# A nanobody against a Kangiella carrier domain-containing protein

The starting design is a nanobody (VHH) whose three binding loops rest against helices and loops of a carrier domain-containing protein from Kangiella. Nothing here is measured: the structures are computed, and each effect on binding is a judgment drawn from the modelled interface.

Target sequence: MTFLYKLIVLCQEYEIIPKDNIEQQLDADLLEAGIIDSMGVVLFQELLSEKFDIDVPTEKFIIELRTLRAISDYVQLQLTEEELELACA

Starting nanobody: QVQLVESGGGLVQAGGSLRLSCAASRRLDGIKAVAWFRQAPGKEREFVAKITRRTGTTTYGDSVKGRFTISRDNAEYLVYLQMDSLKPEDTAVYYCAAQELLSFGDEPEDFDYWGQGTQVTVSS

Predicted starting complex, target first:
């Protein structure tokens, strides 16, 4: 399982994104497309803090981390190879 | 596997201080958080304090807040519990525990690795 798809499953469990049609929206702008709103950003921050001990400020979601793929890439840069293996197992 | 070893327990008078240490057998890359729990005779294990590896976020049980401080050193192998203003009610076996990525919560079942414990006895 790729980390991106693990992140998608976690986001669905946290009710951040819908459980269907998301594979066609991995590069969609989450805020502009209305896939998430301000509550969705808060829930995403909560997911990353609780599951990965990663704090992402709201500004970063607004300016830089606008797609599921971008968020996945950013989180992966924060993890070691051992942590990625654990997360994707 | 992560192996945890507690040290620093002992006998201390009420109002005194004690510092516990938890040493890990290897680097904590896959460990999200390390916590201290305690168990007095005839009681269930009680959450004492937790510190997360990456952000250093700390959480304390209500009975120890303001008196105990959890910290870690630069090597990420050691976690400390500084216990100040000790009371006889703090007498317990103190356990170090580690929590993997994706686990969440402050209950004993939320932690994946446990030390054998160190006795702390606070006399009146």
């Amino acid at each position: 399982m790729t980390f991106l798809y693990k992140l998608i499953v976690l986001c669905q469990e946290y009710e951040i994104i819908p459980k269907d049609n998301i594979e066609q929206q991995l590069d969609a702008d989450l805020l502009e497309a209305g896939i998430i709103d301000s509550m969705g950003v808060v829930l995403f921050q909560e997911l990353l803090s609780e599951k990965f001990d990663i704090d992402v400020p709201t500004e970063k979601f607004i300016i830089e981390l606008r797609t599921l793929r971008a968020i996945s890439d950013y989180v992966q840069l924060q993890l070691t190879e051992e942590e990625l293996e654990l997360a994707c197992a | 596997q992560v192996q945890l070893v507690e040290s620093g327990g002992g006998l201390v008078q009420a109002g005194g201080s004690l510092r516990l240490s938890c040493a890990a057998s290897r680097r904590l890359d896959g460990i999200k958080a390390v916590a201290w729990f305690r168990q007095a005779p005839g009681k269930e294990r009680e959450f004492v304090a937790k510190i997360t590896r990456r952000t250093g976020t700390t959480t304390y049980g209500d009975s120890v807040k303001g008196r105990f401080t959890i910290s870690r050193d630069n090597a990420e192998y050691l976690v400390y519990l500084q216990m100040d203003s000790l009371k006889p009610e703090d007498t317990a076996v103190y356990y170090c525990a580690a929590q993997e990525l994706l686990s969440f919560g402050d209950e004993p079942e939320d932690f994946d690795y446990w030390g054998q414990g160190t006795q702390v006895t606070v006399s009146s």

Numbering runs sequentially along each chain, without an antibody scheme. In CDR2, the binder's Thr52, Arg53, Arg54 and Thr55 all hydrogen-bond to target Asp53, and the arginines form salt bridges with target Glu83. In CDR3, Leu101, Leu102 and Phe104 cover the target from Glu50 to Phe52. CDR1 sets Lys32 against target Asp53, and Arg26 and Asp29 beside target Glu82. Each mutant is made from, and compared with, the best design so far, called the incumbent.

## 1. F104V

Binder Phe104 rests against target Glu50. With valine there, predicted affinity is higher, and the mutant becomes the incumbent. Val104 touches both Glu50 and Lys51 of the target, so a compact, branched side chain may fit these long polar residues better than a ring does.

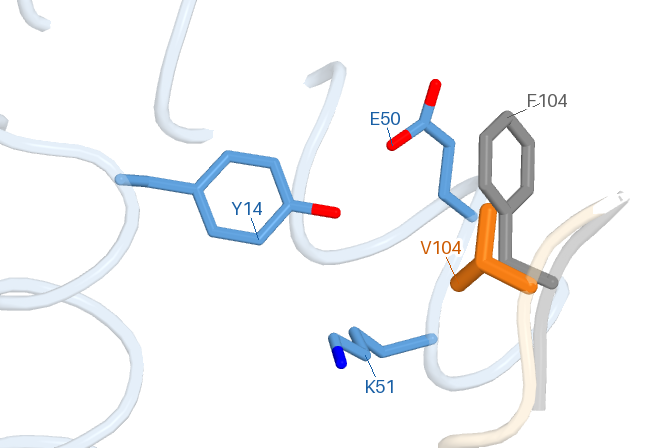
F104V beside target Tyr14, Glu50 and Lys51, with the old side chain gray, the new one orange and target residues blue. Dashes in these pictures mark polar contacts in a single prediction; the text goes by what most predictions agree on, which may be fewer bonds.

## 2. T52I+L102V

Binder Thr52 hydrogen-bonds to target Asp53, while Leu102 bonds through its backbone to target Lys51 and lies against Lys51, Phe52 and Ala87. The predicted loss is large, and the mutant cannot be placed reliably. Isoleucine lacks the hydroxyl and valine has less reach; either could be responsible.

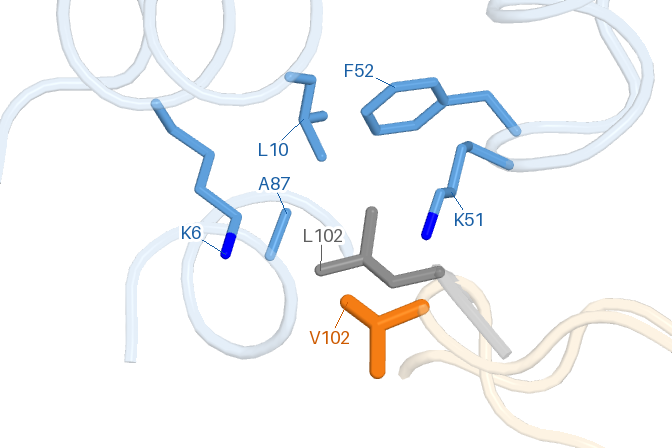
L102V laid onto the incumbent's pose, with target Lys6, Leu10, Lys51, Phe52 and Ala87.

## 3. T52R+R54N

Binder Thr52 engages target Asp53. Nearby, binder Arg54 hydrogen-bonds to the target backbone at Phe52, Asp53 and Gln78 and pairs with Glu83. Predicted affinity is far lower, with no dependable binding geometry. Arginine may crowd position 52, and asparagine has neither the length nor the charge of Arg54.

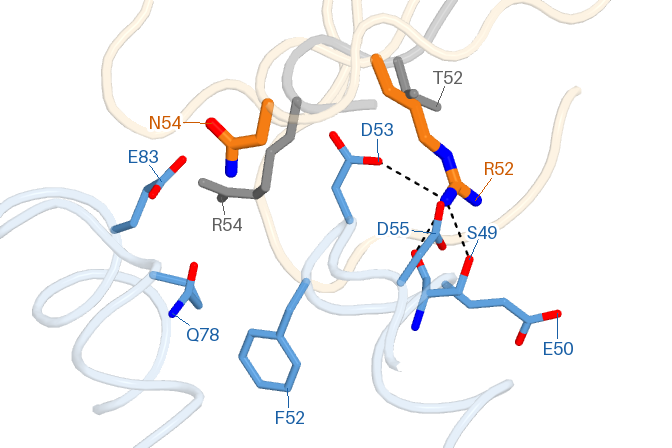
T52R and R54N near target Phe52, Asp53, Gln78 and Glu83.

## 4. R54N+L102D

These swaps replace the arginine that reaches target Glu83 and the leucine covering target Phe52 and Ala87. A large predicted loss follows, and the docking is uncertain. Besides giving up the arginine, the mutant puts a carboxylate at a largely nonpolar contact, which is probably costly.

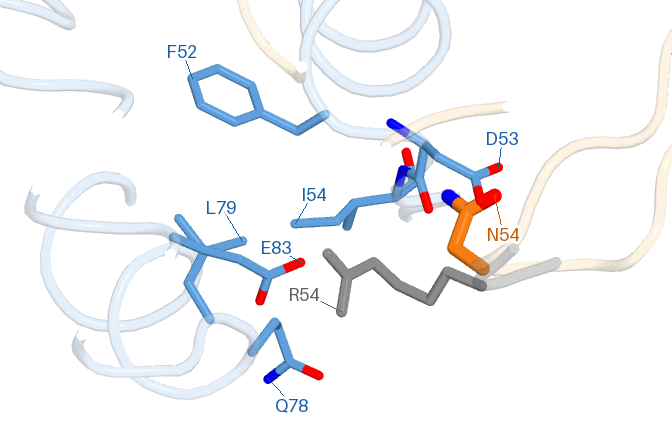
R54N superposed on the incumbent's pose, with target Phe52, Asp53, Gln78 and Glu83.

## 5. R54D+L101F

Binder Arg54 and Leu101 both contact target Phe52 and Glu83. Predicted affinity falls steeply, leaving no trustworthy pose to inspect. Target Asp53 and Glu83 would plausibly repel the new aspartate, although the bulkier residue at 101 may contribute too.

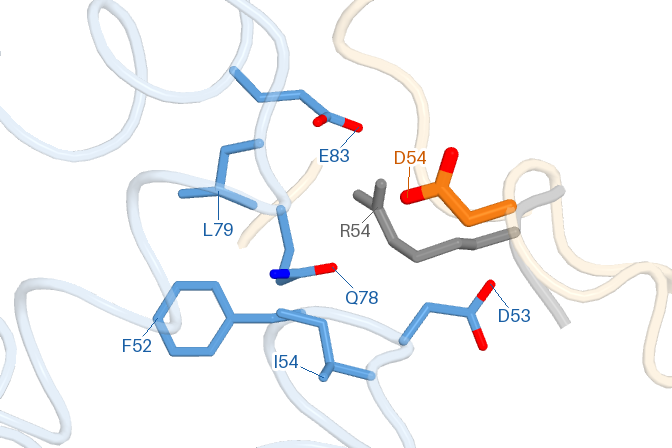
R54D with target Phe52, Asp53, Gln78 and Glu83.

## 6. R26S+T55K

Binder Arg26 forms a salt bridge with target Glu82; Thr55 hydrogen-bonds to target Asp53 and touches Asp55. The mutant has lower predicted affinity and is set aside. Lys55 gains salt bridges to both target aspartates and a hydrogen bond to target Ser49, but Ser26 makes no lasting contact. The new pairings may fail to make up for the lost arginine bridge or threonine hydroxyl.

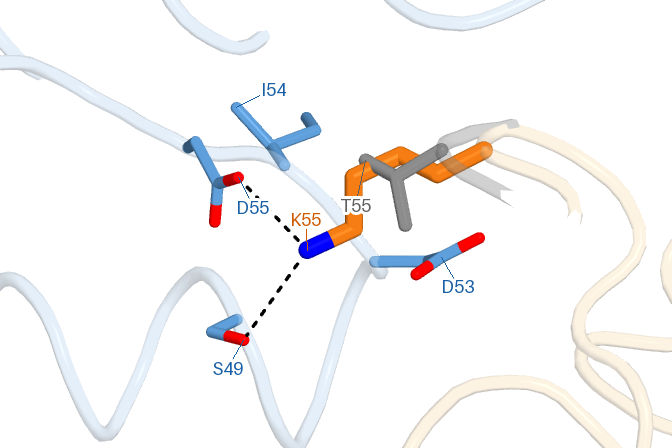
T55K with target Ser49, Asp53, Ile54 and Asp55.

## 7. T55S+V104F

Binder Thr55 sits against target Asp53 and Asp55, and Val104 against target Glu50 and Lys51. Together the swaps bring a large predicted loss. Ser55 keeps the hydrogen bonds but loses the packing, Phe104 misses target Lys51, and binder Arg54 loses its bond to the target's Asp53 backbone. Undoing F104V probably explains part of this, and threonine's methyl group may also help seat CDR2.

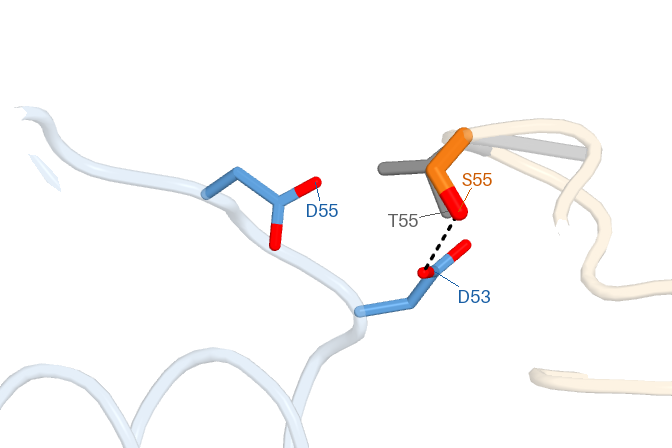
T55S beside target Asp53 and Asp55.

## 8. G30Y+S103N

Binder Gly30 only grazes target Glu83 and Leu86, as Ser103 does target Glu50. The result is a predicted gain, and both swaps pass into the incumbent. Tyr30 lies against target Glu82, Asn103 remains peripheral, and binder Lys32 gives up a contact with target Phe52. Added surface from the tyrosine is the likelier cause, though neither swap is tested alone.

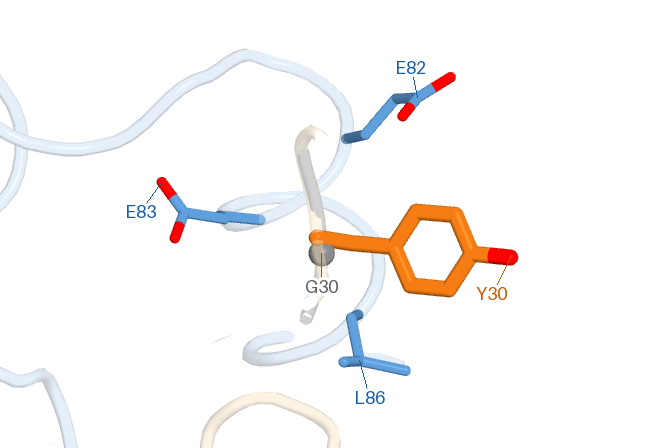
G30Y with target Glu82, Glu83 and Leu86.

## 9. E100I+V104S

Binder Glu100 touches target Leu86, and Val104 spans target Glu50 and Lys51. Predicted affinity is lower, so the incumbent stays. Ile100 still meets Leu86, but Ser104 reaches only Glu50. Serine and phenylalanine both miss Lys51, suggesting that this contact is what favors valine.

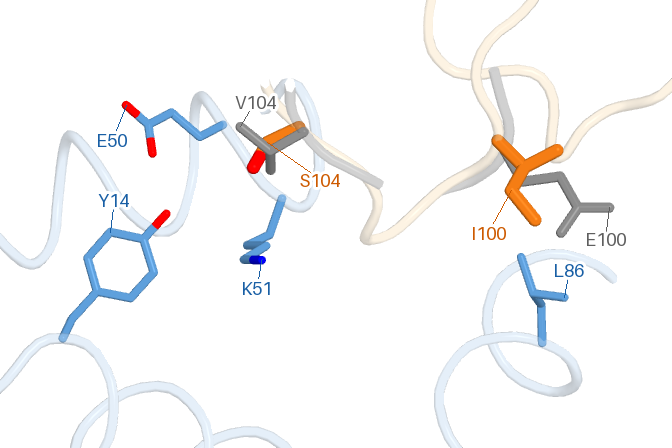
E100I and V104S with target Tyr14, Glu50, Lys51 and Leu86.

## 10. E100F+L101W

Aromatic rings replace binder Glu100, next to target Leu86, and Leu101, next to target Phe52 and Glu83. The mutant suffers a large predicted loss and has no well-defined placement. Adjacent bulky side chains may be more than this stretch of CDR3 can accommodate.

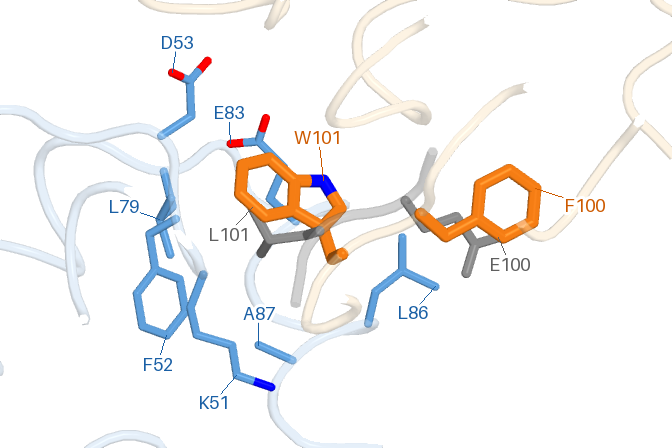
E100F and L101W near target Phe52, Glu83 and Leu86.

## 11. K32R+T52H

Binder Lys32 hydrogen-bonds to the backbone of target Glu50 and, like Thr52, presses against target Asp53. Predicted affinity drops sharply, and the pose becomes unreliable. Both replacements can form hydrogen bonds, so their greater size or different geometry is a plausible cause.

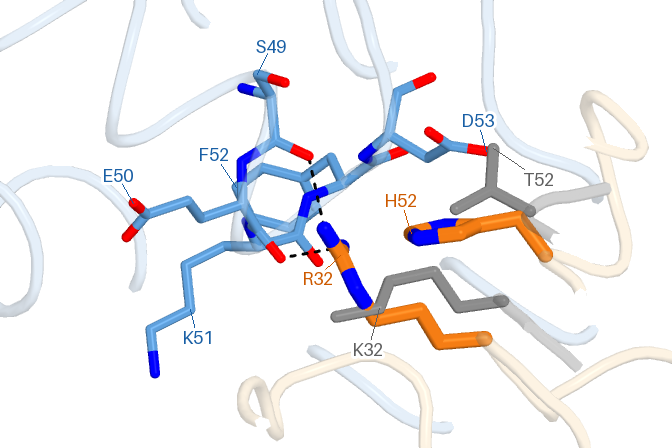
K32R and T52H beside the target segment from Ser49 to Asp53.

## 12. R54Y

Binder Arg54 links the target backbone at Phe52, Asp53 and Gln78 with the Glu83 side chain. Tyrosine gives far lower predicted affinity and no credible docking. This single swap isolates the position's importance: a neutral ring presumably cannot replace arginine's charge and spread of hydrogen-bond donors.

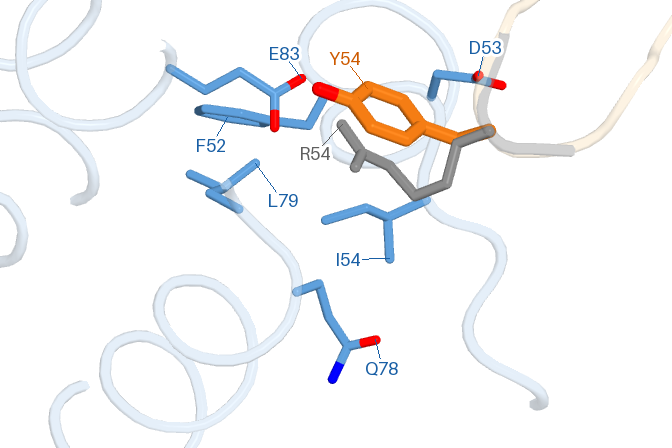
R54Y laid onto the incumbent's pose, with target Phe52, Asp53, Gln78 and Glu83.

## 13. D29T+V104F

Binder Asp29 bonds through its backbone to target Thr80 and sits near the like-charged Glu82; Val104 touches target Glu50 and Lys51. The pair yields a predicted loss. Thr29 keeps the backbone bond and adds a hydrogen bond to Glu82, while Phe104 again misses Lys51. The phenylalanine is the likelier liability and could mask a benefit from threonine.

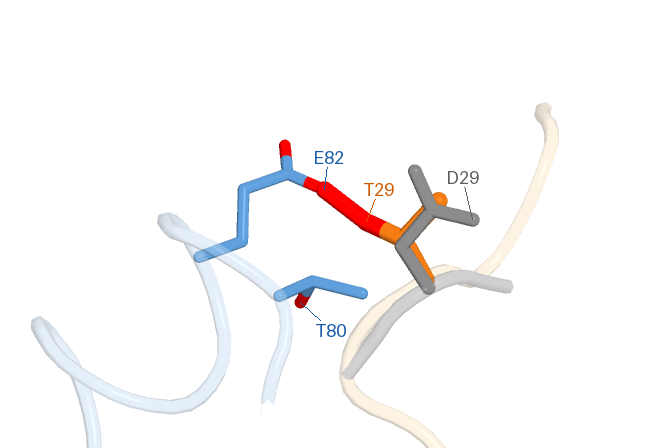
D29T with target Thr80 and Glu82.

## 14. R53K+E100K

Binder Arg53 pairs with target Glu83 and bonds through its backbone to target Asp53; Glu100 rests on target Leu86. Predicted affinity is higher, making this mutant the incumbent. Lys53 keeps the backbone bond but loses the salt bridge, and Lys100 still touches Leu86. These contacts do not explain the gain. Reversing the charge at 100 may suit the acidic target surface, but the swaps' effects cannot be separated.

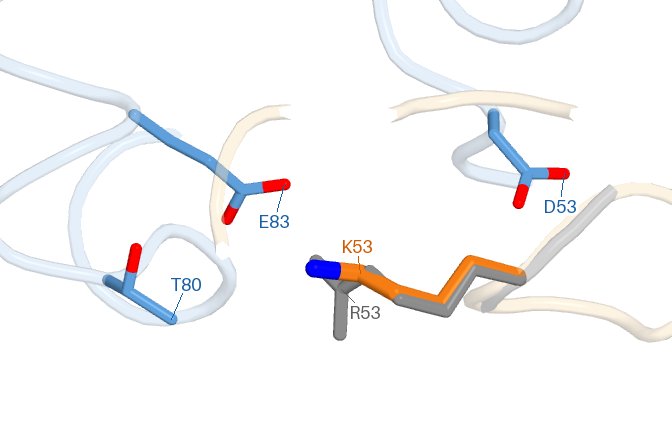
R53K with target Asp53, Thr80 and Glu83.

## 15. T52N+L101F

Binder Thr52 hydrogen-bonds to target Asp53, and Leu101 nestles against target Phe52 and Glu83. The predicted loss is large, with no clear binding mode. Asparagine places its polar atoms differently from threonine, and phenylalanine is broader than leucine; either might disturb the fit.

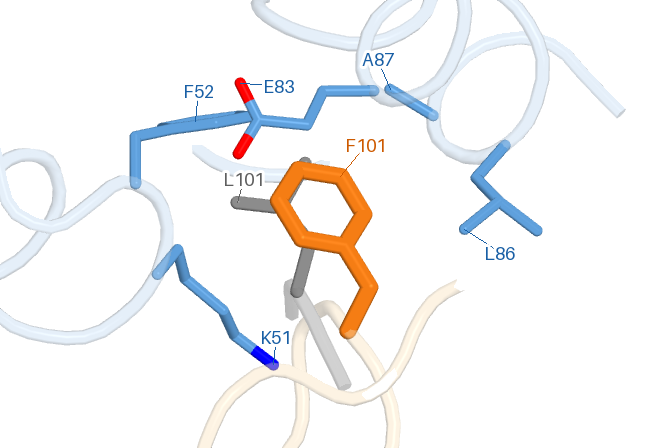
L101F with target Lys51, Phe52, Glu83, Leu86 and Ala87.

## 16. L102F

Binder Leu102 covers target Lys51, Phe52 and Ala87 and bonds through its backbone to Lys51. With phenylalanine, predicted affinity is far lower. Yet the mutant retains those contacts and also reaches target Lys6 and Leu10. The contacts leave the loss unexplained, though the ring may be a strained fit.

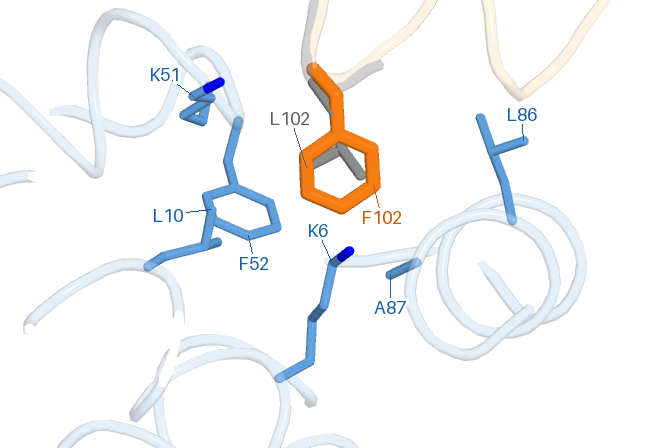
L102F among target Lys6, Leu10, Lys51, Phe52 and Ala87.

## 17. K32Y

Binder Lys32 lies along target Asp53 and hydrogen-bonds to the target's Glu50 backbone. This swap alone causes a large predicted loss and leaves the pose unresolved. A slender, flexible side chain with a positive tip probably suits this acidic site better than a rigid ring.

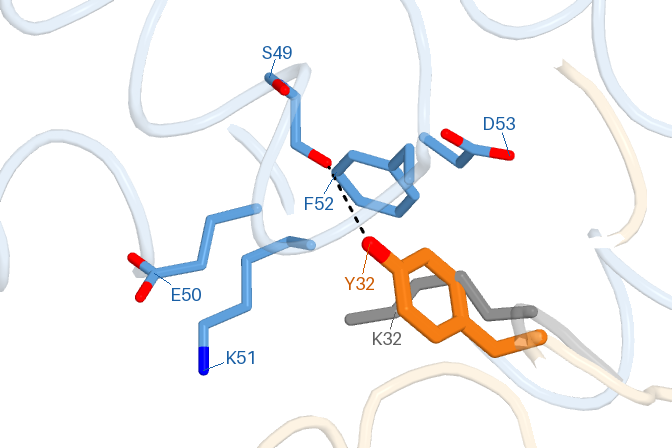
K32Y beside the target segment from Ser49 to Asp53.

## 18. L101F

Binder Leu101, against target Phe52 and Glu83, now changes on its own. Predicted affinity is much lower. Phe101 adds contacts with target Leu79 and Leu86, but binder Asp29 no longer packs against target Thr80, nor Tyr30 against target Glu83. The ring may gain its contacts by nudging CDR1 out of position.

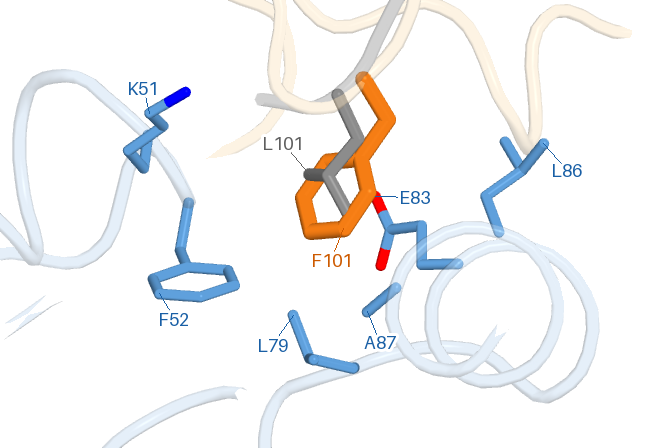
L101F with target Phe52, Leu79, Glu83 and Leu86.

## 19. K32S+L101V

Shorter side chains replace binder Lys32, which reaches the target's Glu50 backbone, and Leu101, which meets target Phe52 and Glu83. A large predicted loss results, without a reliable pose. Serine probably cannot span lysine's distance, and valine may leave a gap, but their shares are unknown.

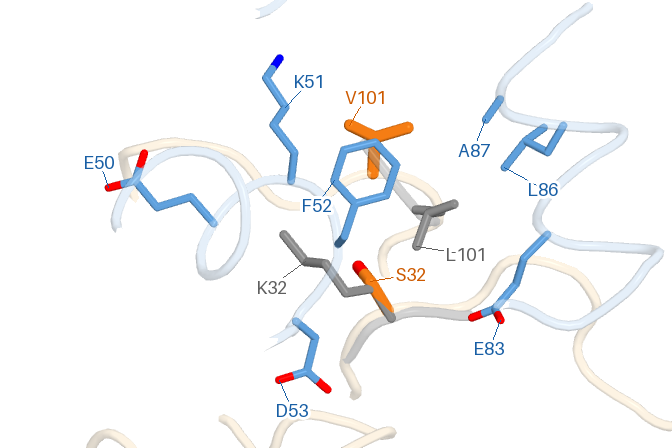
K32S and L101V superposed on the incumbent's pose, with target Glu50, Phe52, Asp53 and Glu83.

## The final design

The best design is mutant 14, which carries G30Y+R53K+E100K+S103N+F104V relative to the start. Its predicted affinity is far higher than the starting design's, and its interface is modelled with confidence.

Final nanobody: QVQLVESGGGLVQAGGSLRLSCAASRRLDYIKAVAWFRQAPGKEREFVAKITKRTGTTTYGDSVKGRFTISRDNAEYLVYLQMDSLKPEDTAVYYCAAQKLLNVGDEPEDFDYWGQGTQVTVSS

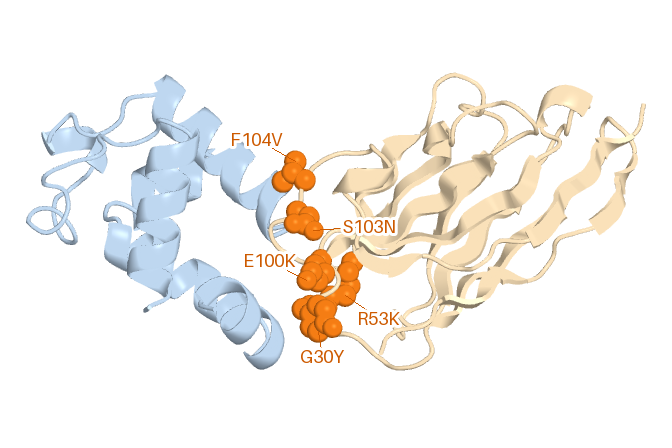
The final complex, with the target pale blue, the binder pale orange and side chains that differ from the start as orange spheres.

## What this target wants from a binder

The predictions favor a precise polar grip around target Asp53. Binder Arg54 and Lys32 supply long, positive side chains that reach the target backbone, and neither tolerates tyrosine. Threonines at binder positions 52 and 55 combine a hydroxyl with compact packing, although the evidence for them comes only from paired swaps.

Beside target Lys51 and Phe52, the predictions favor aliphatic binder residues: leucine at 101 and 102, and valine at 104. There is more freedom around target Glu82, Glu83 and Leu86, where binder Tyr30 (introduced with Asn103) and Lys100 (introduced with Lys53) accompany predicted gains.

The changes to avoid are aromatic rings at binder positions 101, 102 and 104 and, more tentatively, added bulk at 52 or acidic residues at 54 and 102. Extra contacts alone do not ensure higher predicted affinity, so the safer course is to preserve the central fit and vary its edges.